Client: The target is the FDX-ACB domain of the phenylalanine-tRNA ligase beta subunit from Anaplasma marginale: HKYQPVKRDFAFVLDQGVQSQALVDVVGCIPGVAEVSVFDFYCGDNIPEGKVSIAVAVVMISKVGTMTESEIKDVSERIIALVAQKLGGELR

My starting antibody Fv is: VH: EVHLQQSGPELVKPGASVKMSCKTSGYTSTNYDMHWMKQSHGKSLEWIGGIMIDKGKPTYNQKFKVRATLTVGRSSSTAYMDLRSLTSEDSAVYYCVRDEHRRGRLIQVWGAGTTVTVSS VL: DIVLTQSPGSLTVSLGQRATISCRASESLELFGVNFLHWYQQKPGQSPKLLIYRASNLAFGIPARFNGSGSGTDFALTINPVEADDVATYFCQQALRSPNTFGGGTKLEIK

Predicted complex (target, then binder):
């Protein structure tokens, strides 16, 4: 890609039955997202019964220029909303 | 360097309540969890509950849920535990523990503990 | 609650020898290829200190002579070589299911 990518981390609390690949796939379908990778899992105390926190690193890129703070915010809000809608995930 | 300073020892009678504190100094991030642990003399540890400092949302071990209340004073960087209806079985050292996850690493700091003695 | 059984209850070794402490869980601690088992050291009169997290990762500042191994239900902490500063009680903790529970402890002594 010809413009500098933006990297952001997100952690989502999900049912333990949700595969981490499902999280990667859902986030990866969002326009402006170039890469998604899982880098951490957390569960137990302060996580609801039957749930897990899955942390993902997201690479965002624009085809038309360097992403603005507004564009980064818009992509981030879409990620949070779509994970909630498709997987029942809550941002941690 | 992060430090946890816990409130001093408590000597109380059965049926009383105690409120103990845990002040964080040396680092001011709010992206961490605070946990409270009980250790009776010569015994293992038991989780009482925890609170996400960022959100102020507590969770509890069901064993302690009706008697424990966890709160935070975010402006003072202090976490609190109120433990009610004490019995001799509550005589223990109570620790606060700060948990932070950094890119898959667990960073953990323990307070020195607050000793609670319940005597009749 | 998940029960953790440590063995032995106490262990006496010579300086420079290997010490091995076992922790067995009542159910598997493995989820997503990660084993949610931690090890702690508690010296007399002190609060616990994290040694090993997620079965095999050294916590910050912990020397490499501490080693965690195992998976599923069977885990071990190995100290090699044992030094005088290692006199302490050692606890395993599971962090898969709340409440996070601890083993009963293993007391290490030097002869």
């Amino acid at each position: 890609h010809k413009y500098q990518p933006v990297k952001r981390d997100f952690a989502f609390v999900l049912d333990q039955g949700v595969q981490s690949q499902a999280l990667v796939d859902v986030v990866g379908c969002i326009p402006g997202v170039a890469e998604v990778s899982v880098f951490d899992f957390y569960c137990g105390d302060n996580i609801p019964e039957g749930k897990v926190s899955i942390a993902v690193a997201v690479v965002m890129i624009s085809k038309v220029g360097t992403m603005t703070e507004s564009e980064i915010k818009d992509v981030s809000e879409r990620i949070i909303a779509l994970v909630a809608q498709k997987l029942g995930g809550e941002l941690r | 360097e992060v430090h946890l300073q816990q409130s001093g020892p408590e000597l109380v009678k059965p049926g009383a309540s105690v409120k103990m504190s845990c002040k964080t100094s040396g680092y001011t991030s709010t992206n961490y969890d605070m946990h409270w642990m009980k250790q009776s003399h010569g015994k293992s540890l038991e989780w009482i509950g925890g609170i996400m400092i960022d959100k102020g949302k507590p969770t509890y071990n069901q064993k302690f849920k009706v008697r424990a209340t966890l709160t935070v004073g975010r402006s003072s960087s202090t976490a609190y535990m109120d433990l009610r209806s004490l019995t001799s079985e509550d005589s223990a050292v109570y620790y606060c523990v700060r948990d932070e996850h950094r890119r898959g690493r667990l960073i953990q700091v323990w307070g020195a503990g607050t000793t609670v003695t319940v005597s009749s | 609650d998940i029960v953790l059984t440590q063995s032995p209850g106490s262990l006496t070794v010579s300086l420079g020898q290997r010490a091995t402490i076992s922790c067995r869980a009542s159910e598997s601690l493995e989820l997503f290829g990660v084993n949610f088992l931690h090890w702690y050291q508690q010296k007399p009169g002190q609060s616990p200190k994290l040694l090993i997290y997620r079965a095999s990762n050294l916590a910050f500042g912990i020397p490499a002579r501490f080693n965690g191994s195992g998976s599923g239900t069977d885990f071990a902490l190995t100290i090699n070589p044992v030094e005088a500063d290692d006199v302490a009680t050692y606890f395993c903790q599971q962090a898969l299911r709340s409440p996070n529970t601890f083993g009963g402890g293993t007391k290490l002594e030097i002869k």

Where is the site?

Consultant: It spans strand residues D9, F39 to Y42, V52, I54 and A55, and loop residues Q16, V18, C43 to N46, L91 and R92. Target residues have no prefix, while H: and L: mark the antibody's heavy and light chains, each numbered sequentially. Every structure and outcome here comes from computation, with no assay behind it.

Client: What do H:D33E and H:T59P do together?

Consultant: They are predicted to weaken binding greatly, leaving no reliable pose. In the parent, H:D33 in CDR-H1 forms a salt bridge with R92, and it touches N46, to which H:T59 in CDR-H2 hydrogen-bonds. Glutamate lengthens the acid and proline removes the hydroxyl, so either could be responsible.

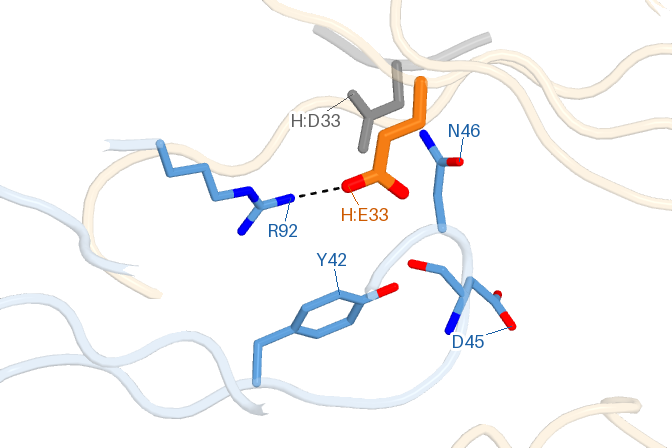
H:D33E near Y42, D45, N46 and R92, with the old side chain gray, the new one orange and target residues blue. Each close-up shows one of several predicted models, with close polar atoms joined by dashes; only those that persist from model to model count as bonds in the text.

Client: And L:N100S, in CDR-L3?

Consultant: Predicted affinity is higher, so this candidate becomes the parent. Asparagine lies against G44 and D45. Serine gives up that packing and the bond to D45's backbone, but still hydrogen-bonds to D45 through its own backbone and side chain. A compact hydroxyl may fit beside this acid more easily.

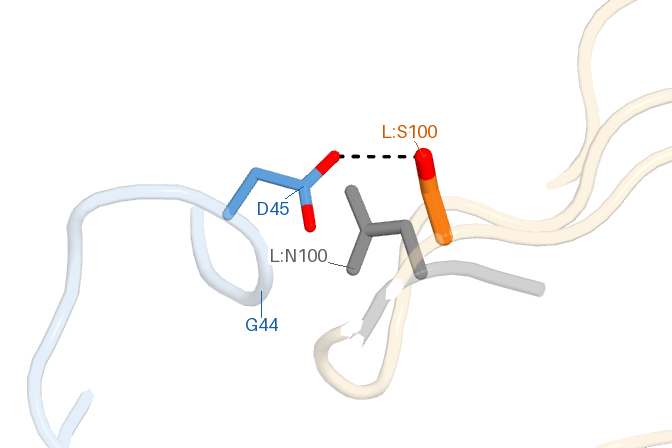
L:N100S beside G44 and D45.

Client: What about H:M34Y with H:H101Q?

Consultant: The pair comes out behind in the prediction. H:34 in CDR-H1 only grazes N46 with either side chain, and H:101 in CDR-H3 stays against Y42. The contacts don't explain the loss.

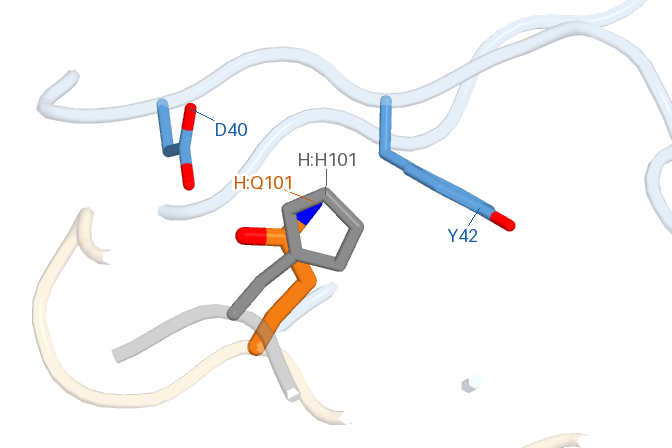
H:H101Q with D40 and Y42.

Client: How do H:H101R and H:R103G fare, both in CDR-H3?

Consultant: They are predicted to improve binding, and both carry forward. Arginine at H:101 keeps the Y42 contact, while glycine at H:103 gives up a salt bridge with D9 and just brushes F39. A positive charge near D40 or a more flexible loop might help, but neither edit can take the credit alone.

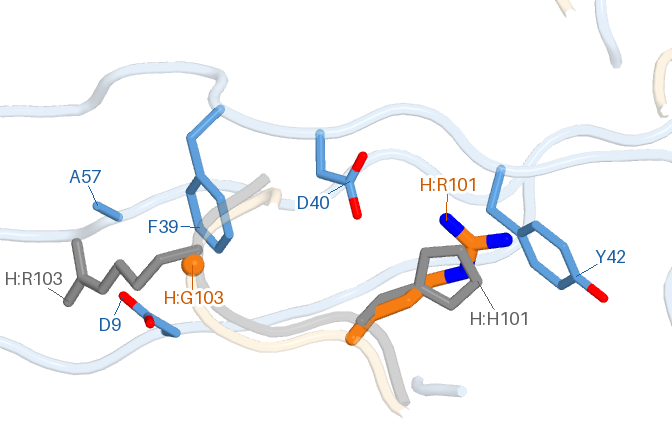
H:H101R and H:R103G with D9, F39, D40, Y42 and A57.

Client: Suppose we combine L:F36W and L:L96S.

Consultant: That candidate is predicted to bind far more weakly, with no trustworthy pose. L:F36 in CDR-L1 rests on F41 and C43, and the backbone of L:L96 in CDR-L3 hydrogen-bonds to that of G44. Tryptophan may crowd the former patch, or serine may unsettle the loop.

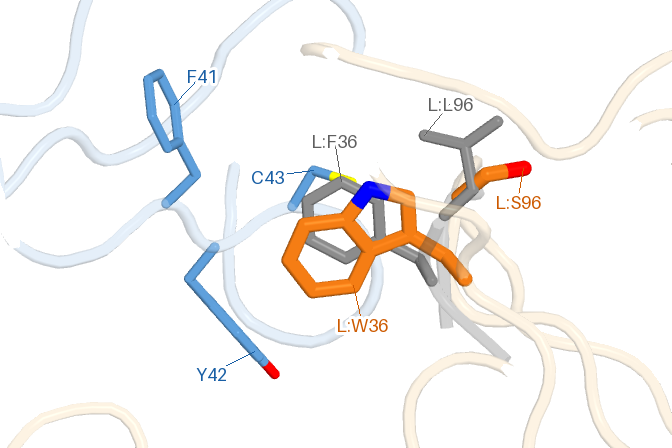
L:F36W and L:L96S near F41, Y42 and C43.

Client: What happens with L:R97Y?

Consultant: Predicted affinity is lower. Both side chains at this CDR-L3 position scarcely reach G44. Elsewhere H:H35 gains contact with D45 and L:L96 with C43, so the contacts offer no clear cause.

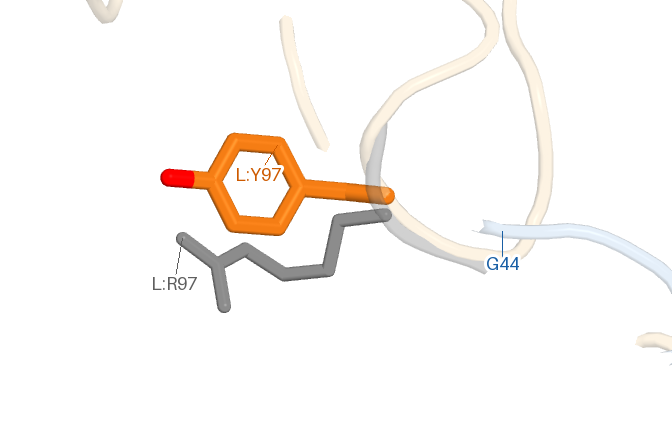
L:R97Y near G44.

Client: And its neighbor, with L:S98M?

Consultant: Predicted binding is about the same, and the parent stays. Serine touches G44 and hydrogen-bonds to D45, whereas methionine simply lies against both. That packing, along with a new bond from H:D33 to Y42, may offset the lost hydroxyl.

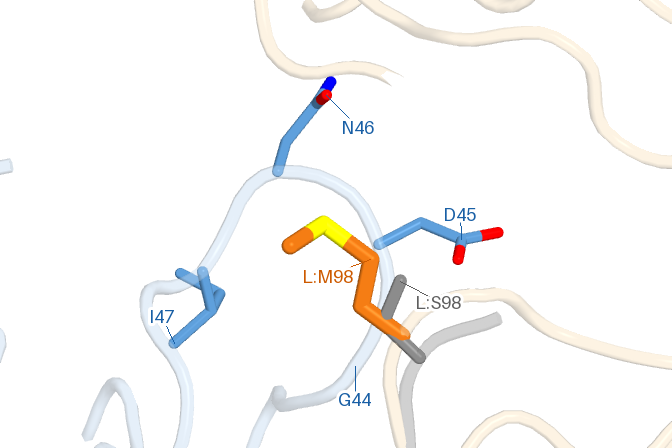
L:S98M alongside G44, D45, N46 and I47.

Client: What does L:F32R do in CDR-L1?

Consultant: It is predicted to impair binding. Phenylalanine sits on F41 and V52. Arginine keeps F41 and hydrogen-bonds to the backbone of Q16 and V18, but leaves V52, and the bond from L:L96 to G44 also goes. A charged group probably suits this hydrophobic patch poorly.

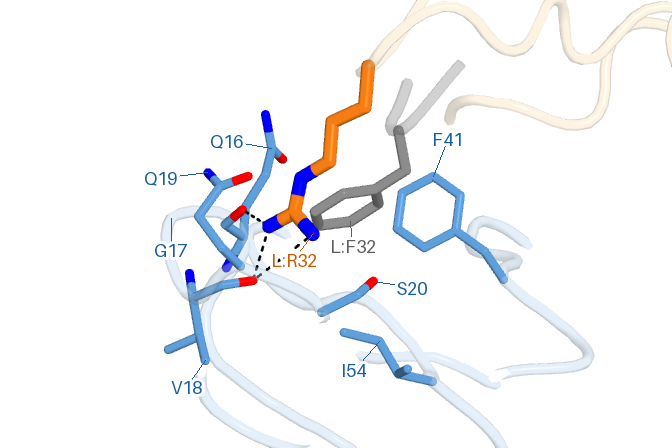
L:F32R among Q16, V18, F41 and I54.

Client: How about L:A95V?

Consultant: The prediction is essentially level, so the edit isn't kept. Alanine and valine at this CDR-L3 position both make only marginal contact with C43 and G44. H:D33 gains a hydrogen bond to Y42, without evident benefit.

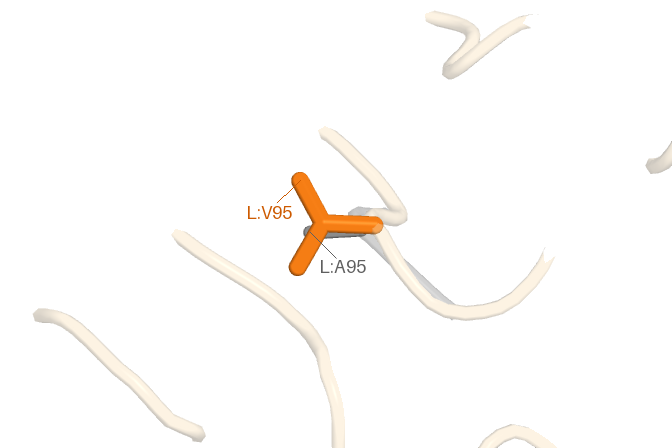
L:A95V, with no target residue close enough to be drawn.

Client: And L:L31Y, in CDR-L1?

Consultant: It comes out far behind in the prediction. Leucine touches Q16, and tyrosine adds both a hydrogen bond to its backbone and contact with V52. However, neighboring L:F32 loses F41 and V52, which suggests that the larger ring displaces more useful packing.

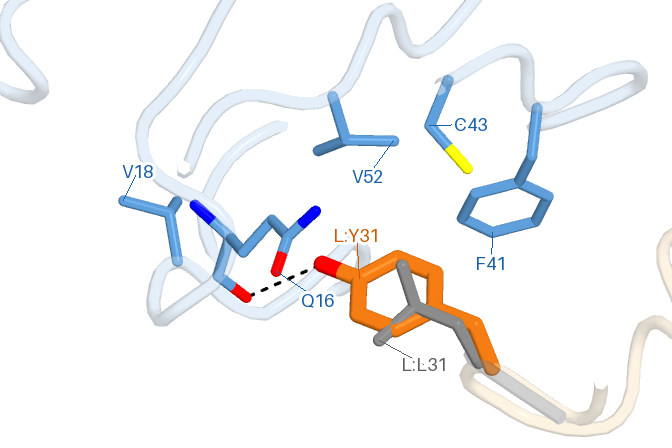
L:L31Y with Q16, V18, F41, C43 and V52.

Client: What about L:L96N?

Consultant: It is predicted to weaken binding sharply. The backbone hydrogen bond to G44 disappears, and asparagine hardly meets C43 or G44. Since either residue has the backbone for that bond, leucine's side chain may help hold the loop in shape.

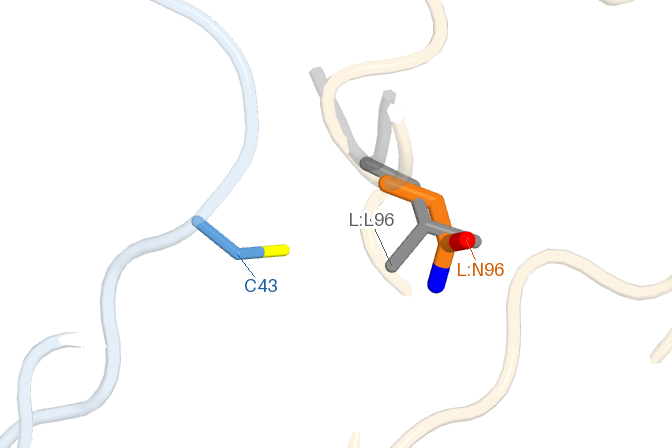
L:L96N near C43.

Client: What if H:K55Y accompanies L:S98H?

Consultant: Predicted affinity is much lower, and no dependable pose emerges. In the parent, H:K55 in CDR-H2 only skims R92, while L:S98 bonds to D45. Methionine is tolerated at L:98, so losing the hydroxyl seems an insufficient explanation. Either new ring could be at fault.

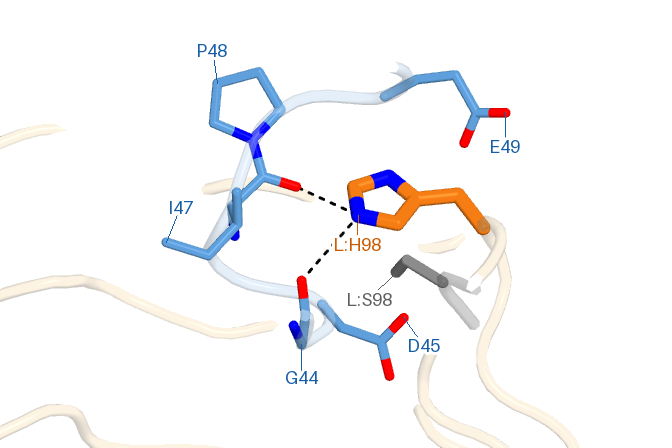
L:S98H near G44, D45, I47, P48 and E49.

Client: How does H:R101Y compare with the parent?

Consultant: It is predicted to bind much more weakly. Tyrosine keeps the Y42 contact and adds D40, but puts a neutral ring beside that acid. Arginine's charge or flexibility probably matters more than extra packing.

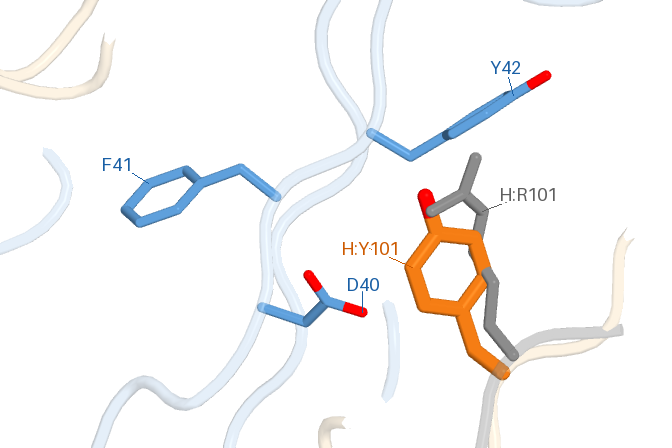
H:R101Y beside D40, F41 and Y42.

Client: And L:F36D?

Consultant: This is predicted to impair binding severely, with no credible pose. The ring covering F41 and C43 gives way to a short acid, which would probably lose that packing and be costly to bury.

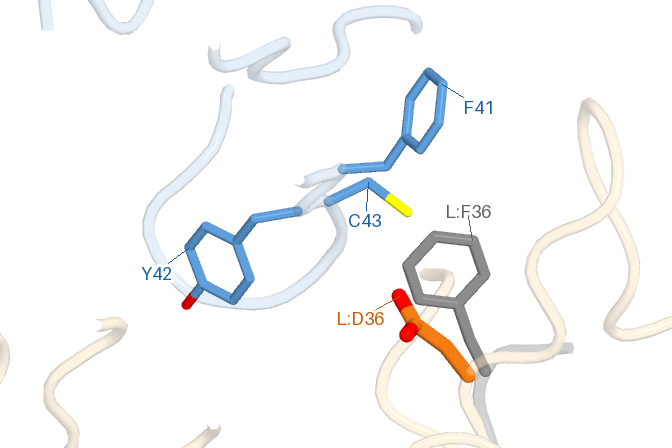
L:F36D laid onto the parent's pose, with F41, Y42 and C43.

Client: What does L:S100L do?

Consultant: The candidate falls far behind in the prediction and cannot be placed with confidence. Leucine has no side-chain donor to replace serine's bond to D45. Asparagine and serine both supply one, so this spot appears to need polarity as well as modest size.

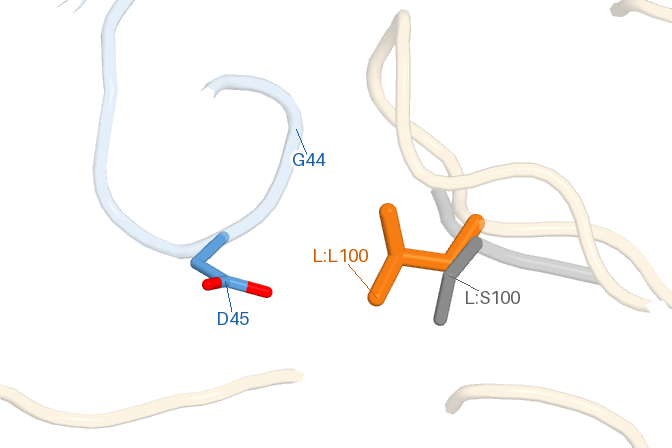
L:S100L beside G44 and D45.

Client: What about H:G50Q, in CDR-H2?

Consultant: Predicted affinity drops steeply, and the pose is uncertain. Glycine only just reaches N46. There may be no room for glutamine between the target loop and surrounding antibody residues.

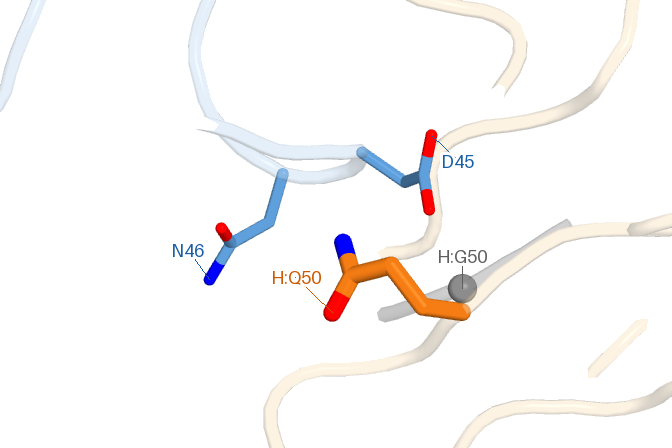
H:G50Q near D45 and N46.

Client: And L:F32M?

Consultant: It is predicted to strengthen binding and becomes the parent. Methionine keeps V52 and trades F41 for Q16. Unlike arginine it is nonpolar, and it may adapt to the patch better than a rigid ring. H:H35 gains a hydrogen bond to Y42, and H:R101 reaches F39. The gain comes despite H:R101 nearing the like-charged R92 and L:L96 losing its bond to G44, so that bond appears dispensable.

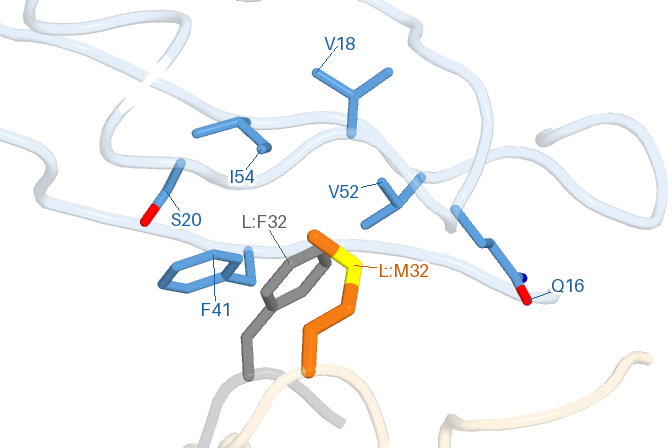
L:F32M among Q16, V18, F41, V52 and I54.

Client: Which design is best overall?

Consultant: That last candidate, carrying H:H101R, H:R103G, L:F32M and L:N100S. It has a confidently modelled interface and is predicted to bind far more tightly than the start. Its sequence is: VH: EVHLQQSGPELVKPGASVKMSCKTSGYTSTNYDMHWMKQSHGKSLEWIGGIMIDKGKPTYNQKFKVRATLTVGRSSSTAYMDLRSLTSEDSAVYYCVRDERRGGRLIQVWGAGTTVTVSS VL: DIVLTQSPGSLTVSLGQRATISCRASESLELMGVNFLHWYQQKPGQSPKLLIYRASNLAFGIPARFNGSGSGTDFALTINPVEADDVATYFCQQALRSPSTFGGGTKLEIK

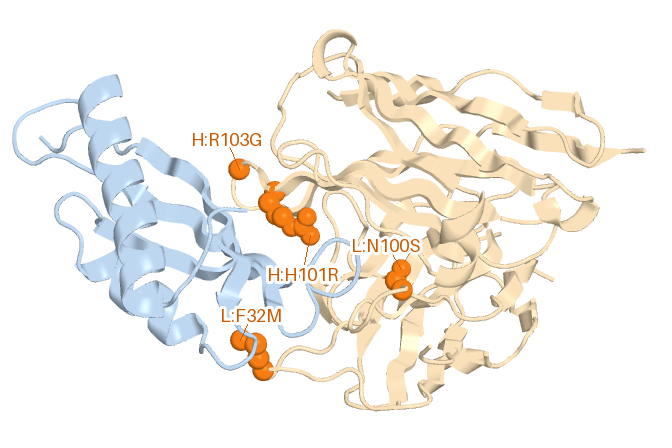
The final complex, with the target pale blue, the binder pale orange and side chains that differ from the start as orange spheres.

Client: So what does this target want from a binder?

Consultant: Around F41, C43, V52 and Q16, the predictions favor nonpolar side chains: phenylalanine at L:36, methionine at L:32 and leucine at L:31, with L:V34 also touching F41. At D45 they favor a small hydrogen-bond donor, serine at L:100. Arginine suits H:101, where it lies on F39 and Y42 and, like L:R54, forms a salt bridge with D40. In the final model, D9 is met by the backbone of H:G103 and H:G104.

The predictions also favor keeping H:G50, L:L96 and L:R97. H:D33 pairs with R92 and H:T59 with N46, though their separate importance is unresolved, while L:95 and L:98 allow some variation. They disfavor acid at L:36, arginine at L:32, leucine at L:100 and tyrosine at L:31 or H:101, even where the new side chain adds contacts.